# Reading a minibinder interface: an OmpA-like domain from Cupriavidus

The target is an OmpA-like domain-containing protein from Cupriavidus.

Target sequence: MKMLTTSRVTSSVLSKAAAVFWLSCASLSGAIACSPVRSLDLTFPVESSALDTAQALRLGSWIADLKSSFPNYERVFIAGHVDESEKGDKRLAHDRADTVRRFLADRGFGIARIHIEELGTSYNKPIAGLPTRSASIDFLPACPHECCGRSTNTAGDRGSPMPDR

Starting minibinder: QVSVEKISDDEFVLHGRGMLLSKKGLKELIARIESGDPPKYLEDVPPTTLASIRRTGEYLISKQ

Co-folded model of the target and the binder:
Amino acid sequence: MKMLTTSRVTSSVLSKAAAVFWLSCASLSGAIACSPVRSLDLTFPVESSALDTAQALRLGSWIADLKSSFPNYERVFIAGHVDESEKGDKRLAHDRADTVRRFLADRGFGIARIHIEELGTSYNKPIAGLPTRSASIDFLPACPHECCGRSTNTAGDRGSPMPDR
Amino acid sequence: QVSVEKISDDEFVLHGRGMLLSKKGLKELIARIESGDPPKYLEDVPPTTLASIRRTGEYLISKQ
Repeated sequence: MKMLTTSRVTSSVLSKAAAVFWLSCASLSGAIACSPVRSLDLTFPVESSALDTAQALRLGSWIADLKSSFPNYERVFIAGHVDESEKGDKRLAHDRADTVRRFLADRGFGIARIHIEELGTSYNKPIAGLPTRSASIDFLPACPHECCGRSTNTAGDRGSPMPDR
Repeated sequence: QVSVEKISDDEFVLHGRGMLLSKKGLKELIARIESGDPPKYLEDVPPTTLASIRRTGEYLISKQ
């Protein structure tokens, strides 16, 4: 009878290979998901560029978290957005972004490192599901930070120190 | 979360996806985002993150 020859050897080899595979997977899964960019979206009342108390608190808390996480920053990007029903499309988008820029500048961020986009409703067209009546902030830290250890060198700008306040 | 980091003039890391992109590859990614047709590996990424990738990616490409 020829039914008995193949199962025993494969069992033993598979057990050892499975153990090695498990250790290898654990090693790979130990890598930290790194994202140096930090982002925040703020909302505004209909046809307003004023931050209400809740949004100002969110922004202030977020800045405090940035200061605790990063000694230096390279750039801040702010994009202002409007709903299609809002008047003053580009002007309102600019004013929303400028409100955020001034909030940052009042807290010691350098204006030369802040970039504003005034996209109005065009922000919504190519990327479906984007929020309206908002400003989006991207914060780009400068080294040192946890992601810098992976690059062979930091590209260019060493940034400015995070402000005290 | 998913973000772009510049390593050198022709090396960019797409964090959160474990991908290394050339400058040309990053330009192509940005163009697909701007056309409303992001790659399959970004199908589950929030719209605000796609916009962030576009903004920061354009900056990182243009800085020398």

All structures and binding outcomes here are computed predictions, and none comes from an assay.

## The binder's second helix and first strand

How does the mutant S3→T + A51→E + T56→I compare with the starting design, our first reference?

Result: It scores far below the reference, with no reliable binding pose. Binder S3 had hydrogen-bonded to target S35, A51 had grazed target I127 and L130, and T56 had rested on target V37, F77 and D138. A charge beside nonpolar residues may be costly, but no mutation is isolated.

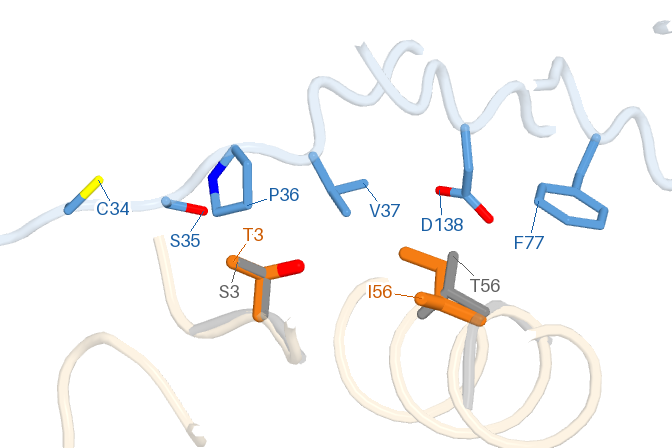
T56→I and S3→T on the reference pose near target S35, V37, F77 and D138, with old side chains gray, new ones orange and target residues blue. Dashes in these pictures mark polar contacts in a single prediction; only those that persist from model to model count as bonds in the text.

What does P47→I + L50→F + R55→Q do?

Result: It is predicted to diminish binding greatly, and the placement becomes uncertain. Binder P47 had lain against the target's A128–L130 loop, and L50 had brushed target I127. Neutral glutamine cannot keep R55's salt bridge to target D138, which is one plausible cost.

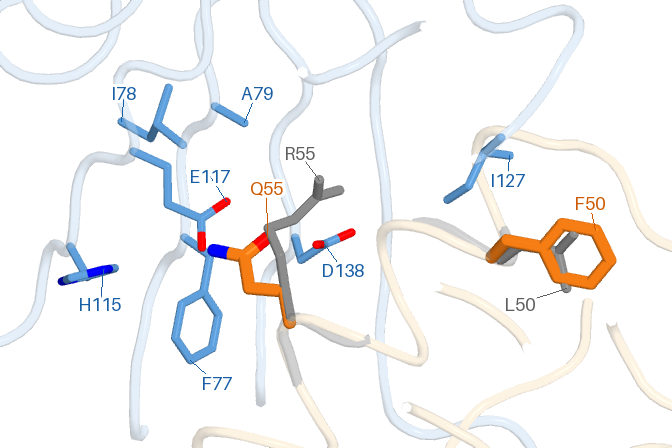
R55→Q and L50→F on the reference pose, near target E117, I127 and D138.

How does K6→A + L50→M + Y59→W fare?

Result: This is a much poorer predicted binder, without a dependable pose. Binder K6 and L50 had contributed little contact, whereas Y59 had hydrogen-bonded to target E74 and nestled against R75, F77 and L140. Tryptophan, bulkier and lacking the hydroxyl, may fit that site badly.

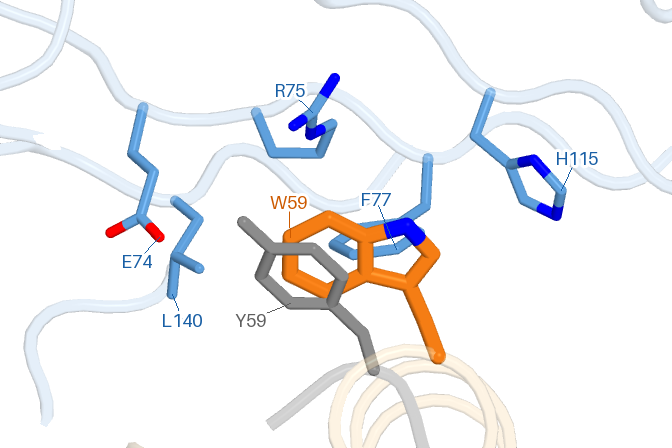
Y59→W beside target E74, R75, F77 and L140.

What happens with E5→Q alone, in the first strand?

Result: The mutation is computed to be highly unfavorable, leaving no convincing pose. Binder E5 had only skimmed target C147 and S151, so its contacts do not explain the loss.

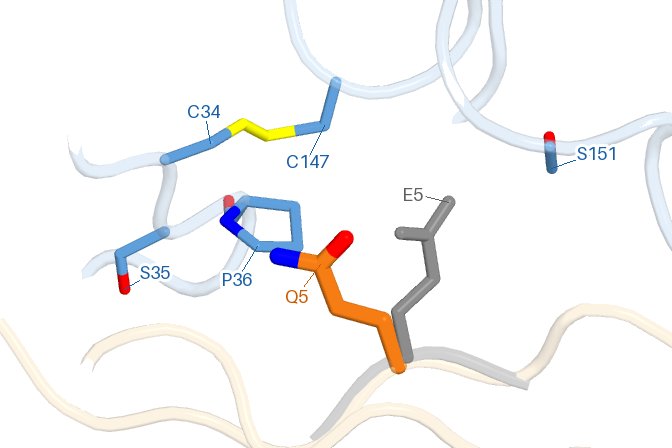
E5→Q on the reference pose, near target C147 and S151.

What about A51→N, in the second helix?

Result: It scores far below the reference. Asparagine keeps alanine's faint contact with target I127 and L130 and also brushes H81, L119 and Y123, while binder R55 trades target A79 for F77. These small shifts offer no clear cause.

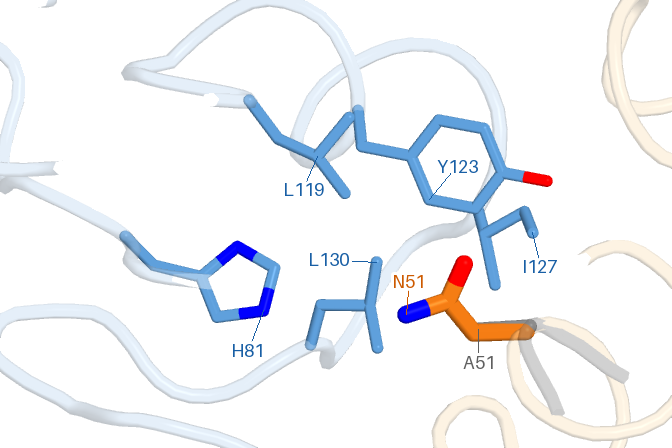
A51→N among target H81, L119, Y123, I127 and L130.

How does R55→F compare?

Result: It is predicted to diminish binding sharply, and no pose is trustworthy. Binder R55 had lain against target A79 and E117 and paired with D138. Both replacements tried here remove the positive charge, suggesting that this acidic patch needs it.

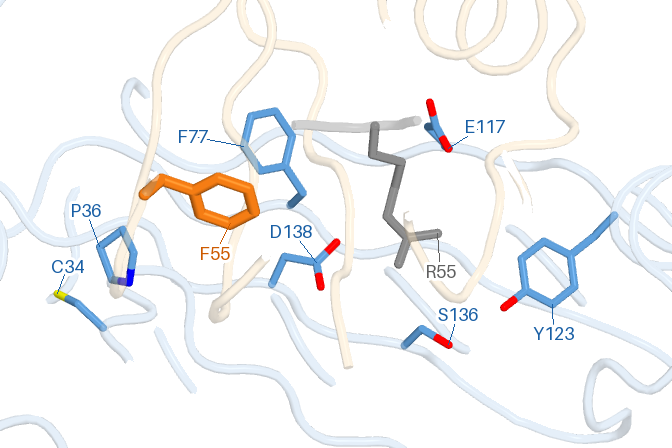
R55→F on the reference pose, near target F77, E117 and D138.

## The binder's loops, first helix and second strand

What follows from G16→Q + E34→I + P38→I?

Result: This is a better predicted binder, and it becomes the reference. In the binder's loops, Q16 now brushes target A33 and S35, while position 38 still has no lasting contact. Helical I34 grazes target P126, as glutamate did. Binder Q1 gains hydrogen bonds to target S35 and S39, which may help, though the credit cannot be divided.

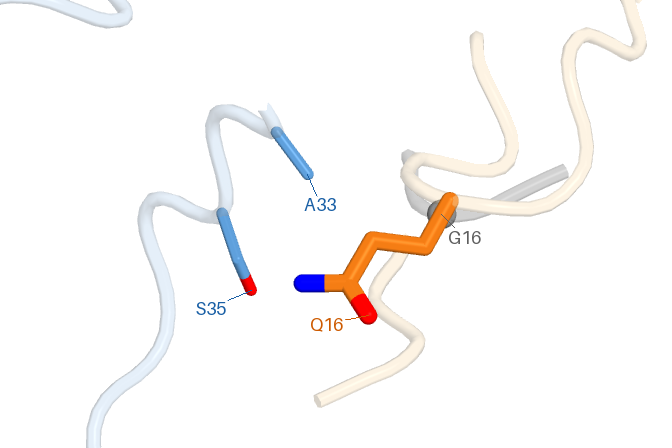
G16→Q beside target A33 and S35.

How does I34→A + R54→G + K63→G fare?

Result: The mutant is computed to be very unfavorable and has no settled pose. Binder I34 had only light contact, but R54 had formed a salt bridge with target E117 and a hydrogen bond with Y123, and K63 a salt bridge with target E74. Glycine erases these and, at position 54, probably loosens the second helix.

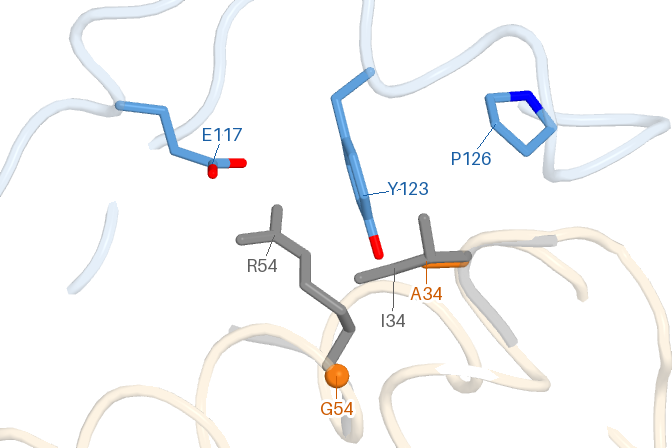
R54→G and I34→A on the reference pose, near target E117, Y123 and P126.

What is the effect of I7→L + H15→E + L50→F?

Result: It scores well below the reference, a large drop. Binder H15, in the second strand, had hydrogen-bonded to the target's C34 backbone and covered C34–P36. Glutamate, a poor hydrogen-bond donor, retains only packing against C34. Binder L7 gains a backbone bond to target S151, and F50 still meets target I127, so position 15 is a likely but unproven cause.

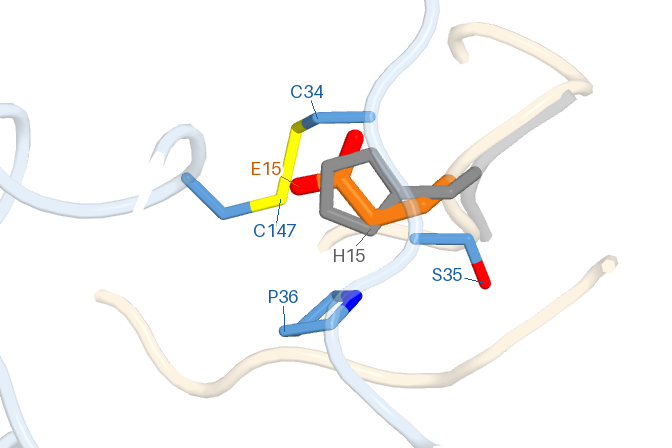
H15→E beside target C34, S35 and P36.

## Along the binder's second helix

What does T56→I do by itself?

Result: It is predicted to boost binding and joins the reference. Isoleucine keeps threonine's contacts with target F77 and D138 and adds V37, so a larger nonpolar side chain seems to suit this patch. Elsewhere, binder I7 gains a backbone bond to target T154, while binder T48 and R55 each lose a packing contact. The first mutant also carried T56→I, so its companions or its background probably caused that decline.

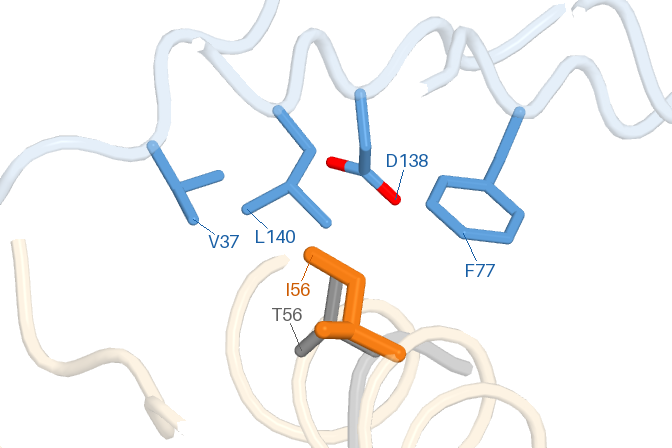
T56→I against target V37, F77, D138 and L140.

How does Q16→P + S52→N + K63→Y compare?

Result: It is a far poorer predicted binder, with an unresolved pose. Binder Q16 had hydrogen-bonded to the target's C34 backbone, S52 had bonded to target D138, and K63 had paired with target E74. Proline cannot donate a hydrogen bond, asparagine needs more room and tyrosine is uncharged; any could matter.

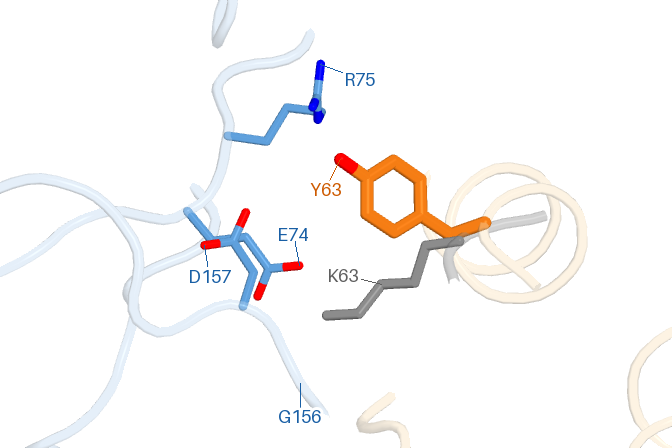
K63→Y on the reference pose, near target E74 and R75.

What does A51→N do in the present reference?

Result: It scores about level with the reference and is not kept. Asparagine sits more snugly than alanine against target I127 and L130, while binder R55 stops packing against target E117, perhaps offsetting any gain. The same mutation was very costly earlier, so its effect appears to depend on background.

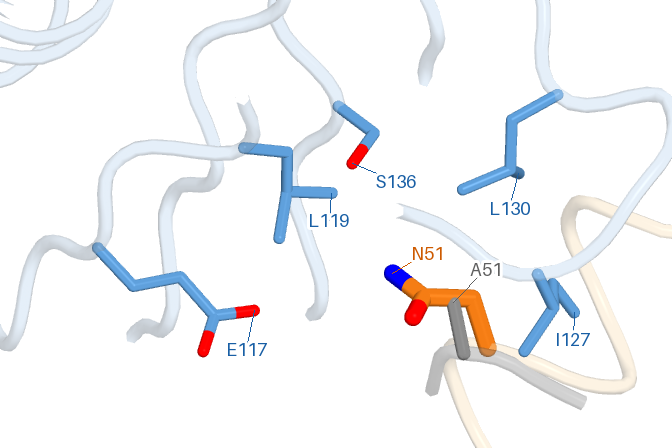
A51→N near target E117, I127 and L130.

What comes of K6→R + P47→H + L50→R?

Result: The combination is computed to be strongly unfavorable. The binder shifts, with H47 meeting target H81, Y123 and T132 instead of proline's A128–L130. Binder R50 only grazes target I127, where leucine had packed, and R6 has no stable contact. Larger polar side chains may be unable to sit against this mostly nonpolar target loop.

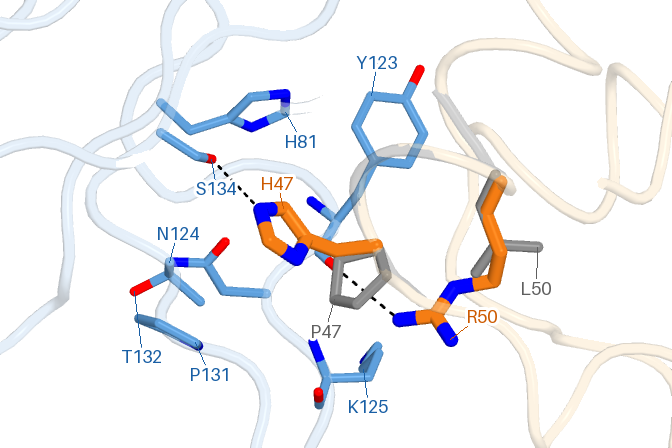
P47→H and L50→R, with the old binder laid onto the new pose, near target H81, Y123, K125 and T132.

## The binder's first strand and nearby loops

How does E5→Q + F12→Y + G36→M fare?

Result: It scores above the reference and replaces it. Binder Q5 hydrogen-bonds to the backbone of target C147, which glutamate had merely brushed. Loop residue M36 settles against target P126, which glycine had hardly reached, and position 12 remains without steady contact. The gain belongs to the set until a mutation is separated out.

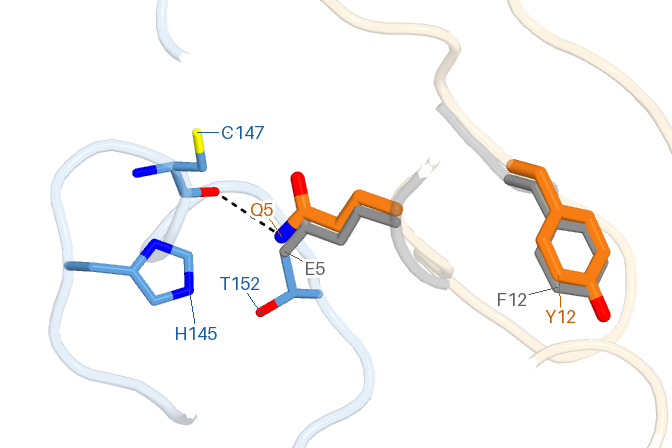
E5→Q and F12→Y, with target H145, C147 and T152.

What happens on reverting with Q5→E?

Result: The reversion is predicted to diminish binding, so Q5 stays. Glutamate loses the backbone bond and only skims target H145, C147 and T152. Glutamine's ability to donate a hydrogen bond probably explains its advantage here, although E5→Q scored far lower in the starting design.

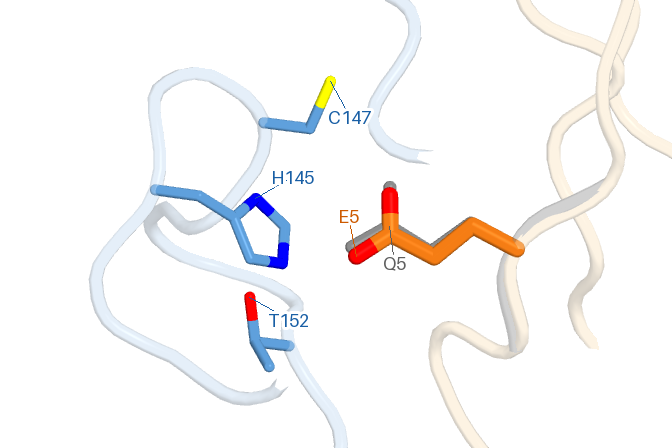
Q5→E near target H145, C147 and T152.

What does Q1→Y + I33→F + S52→F do?

Result: It is a much poorer predicted binder, and its position is uncertain. Binder Q1 had hydrogen-bonded to target S35 and S39, and I33 had lightly touched target I127. Phenylalanine cannot reproduce S52's bond to target D138 and may crowd the site, though its share of the loss is unknown.

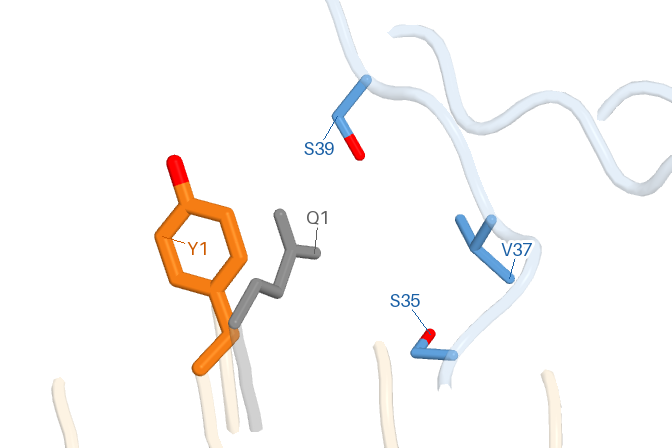
Q1→Y beside target S35, V37 and S39.

## What this target wants from a binder

The best design carries E5→Q + F12→Y + G16→Q + E34→I + G36→M + P38→I + T56→I. It scores far above the start and has a confidently predicted interface.

Final sequence: QVSVQKISDDEYVLHQRGMLLSKKGLKELIARIISMDIPKYLEDVPPTTLASIRRIGEYLISKQ

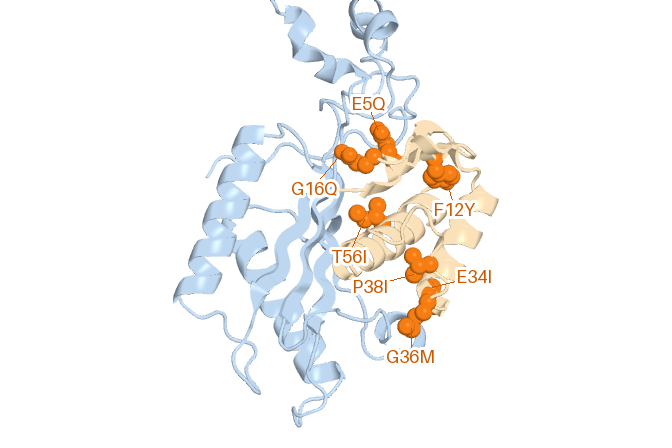
The final complex, target pale blue and binder pale orange, with side chains that differ from the start as orange spheres.

The predictions favor positive charges at binder R54, R55 and K63, facing target E117, D138 and E74. Around target F77 they favor nonpolar I56 and aromatic Y59, with small, polar S52 bonding to target D138. Binder P47, T48 and M36 cover the target's P126–P131 loop. Binder Q1, S3, H15 and Q16 line target A33–S39, and Q5 supplies a hydrogen bond to target C147.

Single mutations support R55, and also I56 and Q5 in the later backgrounds; the other preferences rest on contacts and combined mutations. The predictions argue against removing the binder's positive charges at the interface, enlarging S52 or Y59, making H15 acidic, or putting large polar groups at positions 47 and 50. They also caution against assuming that a mutation behaves alike in every background.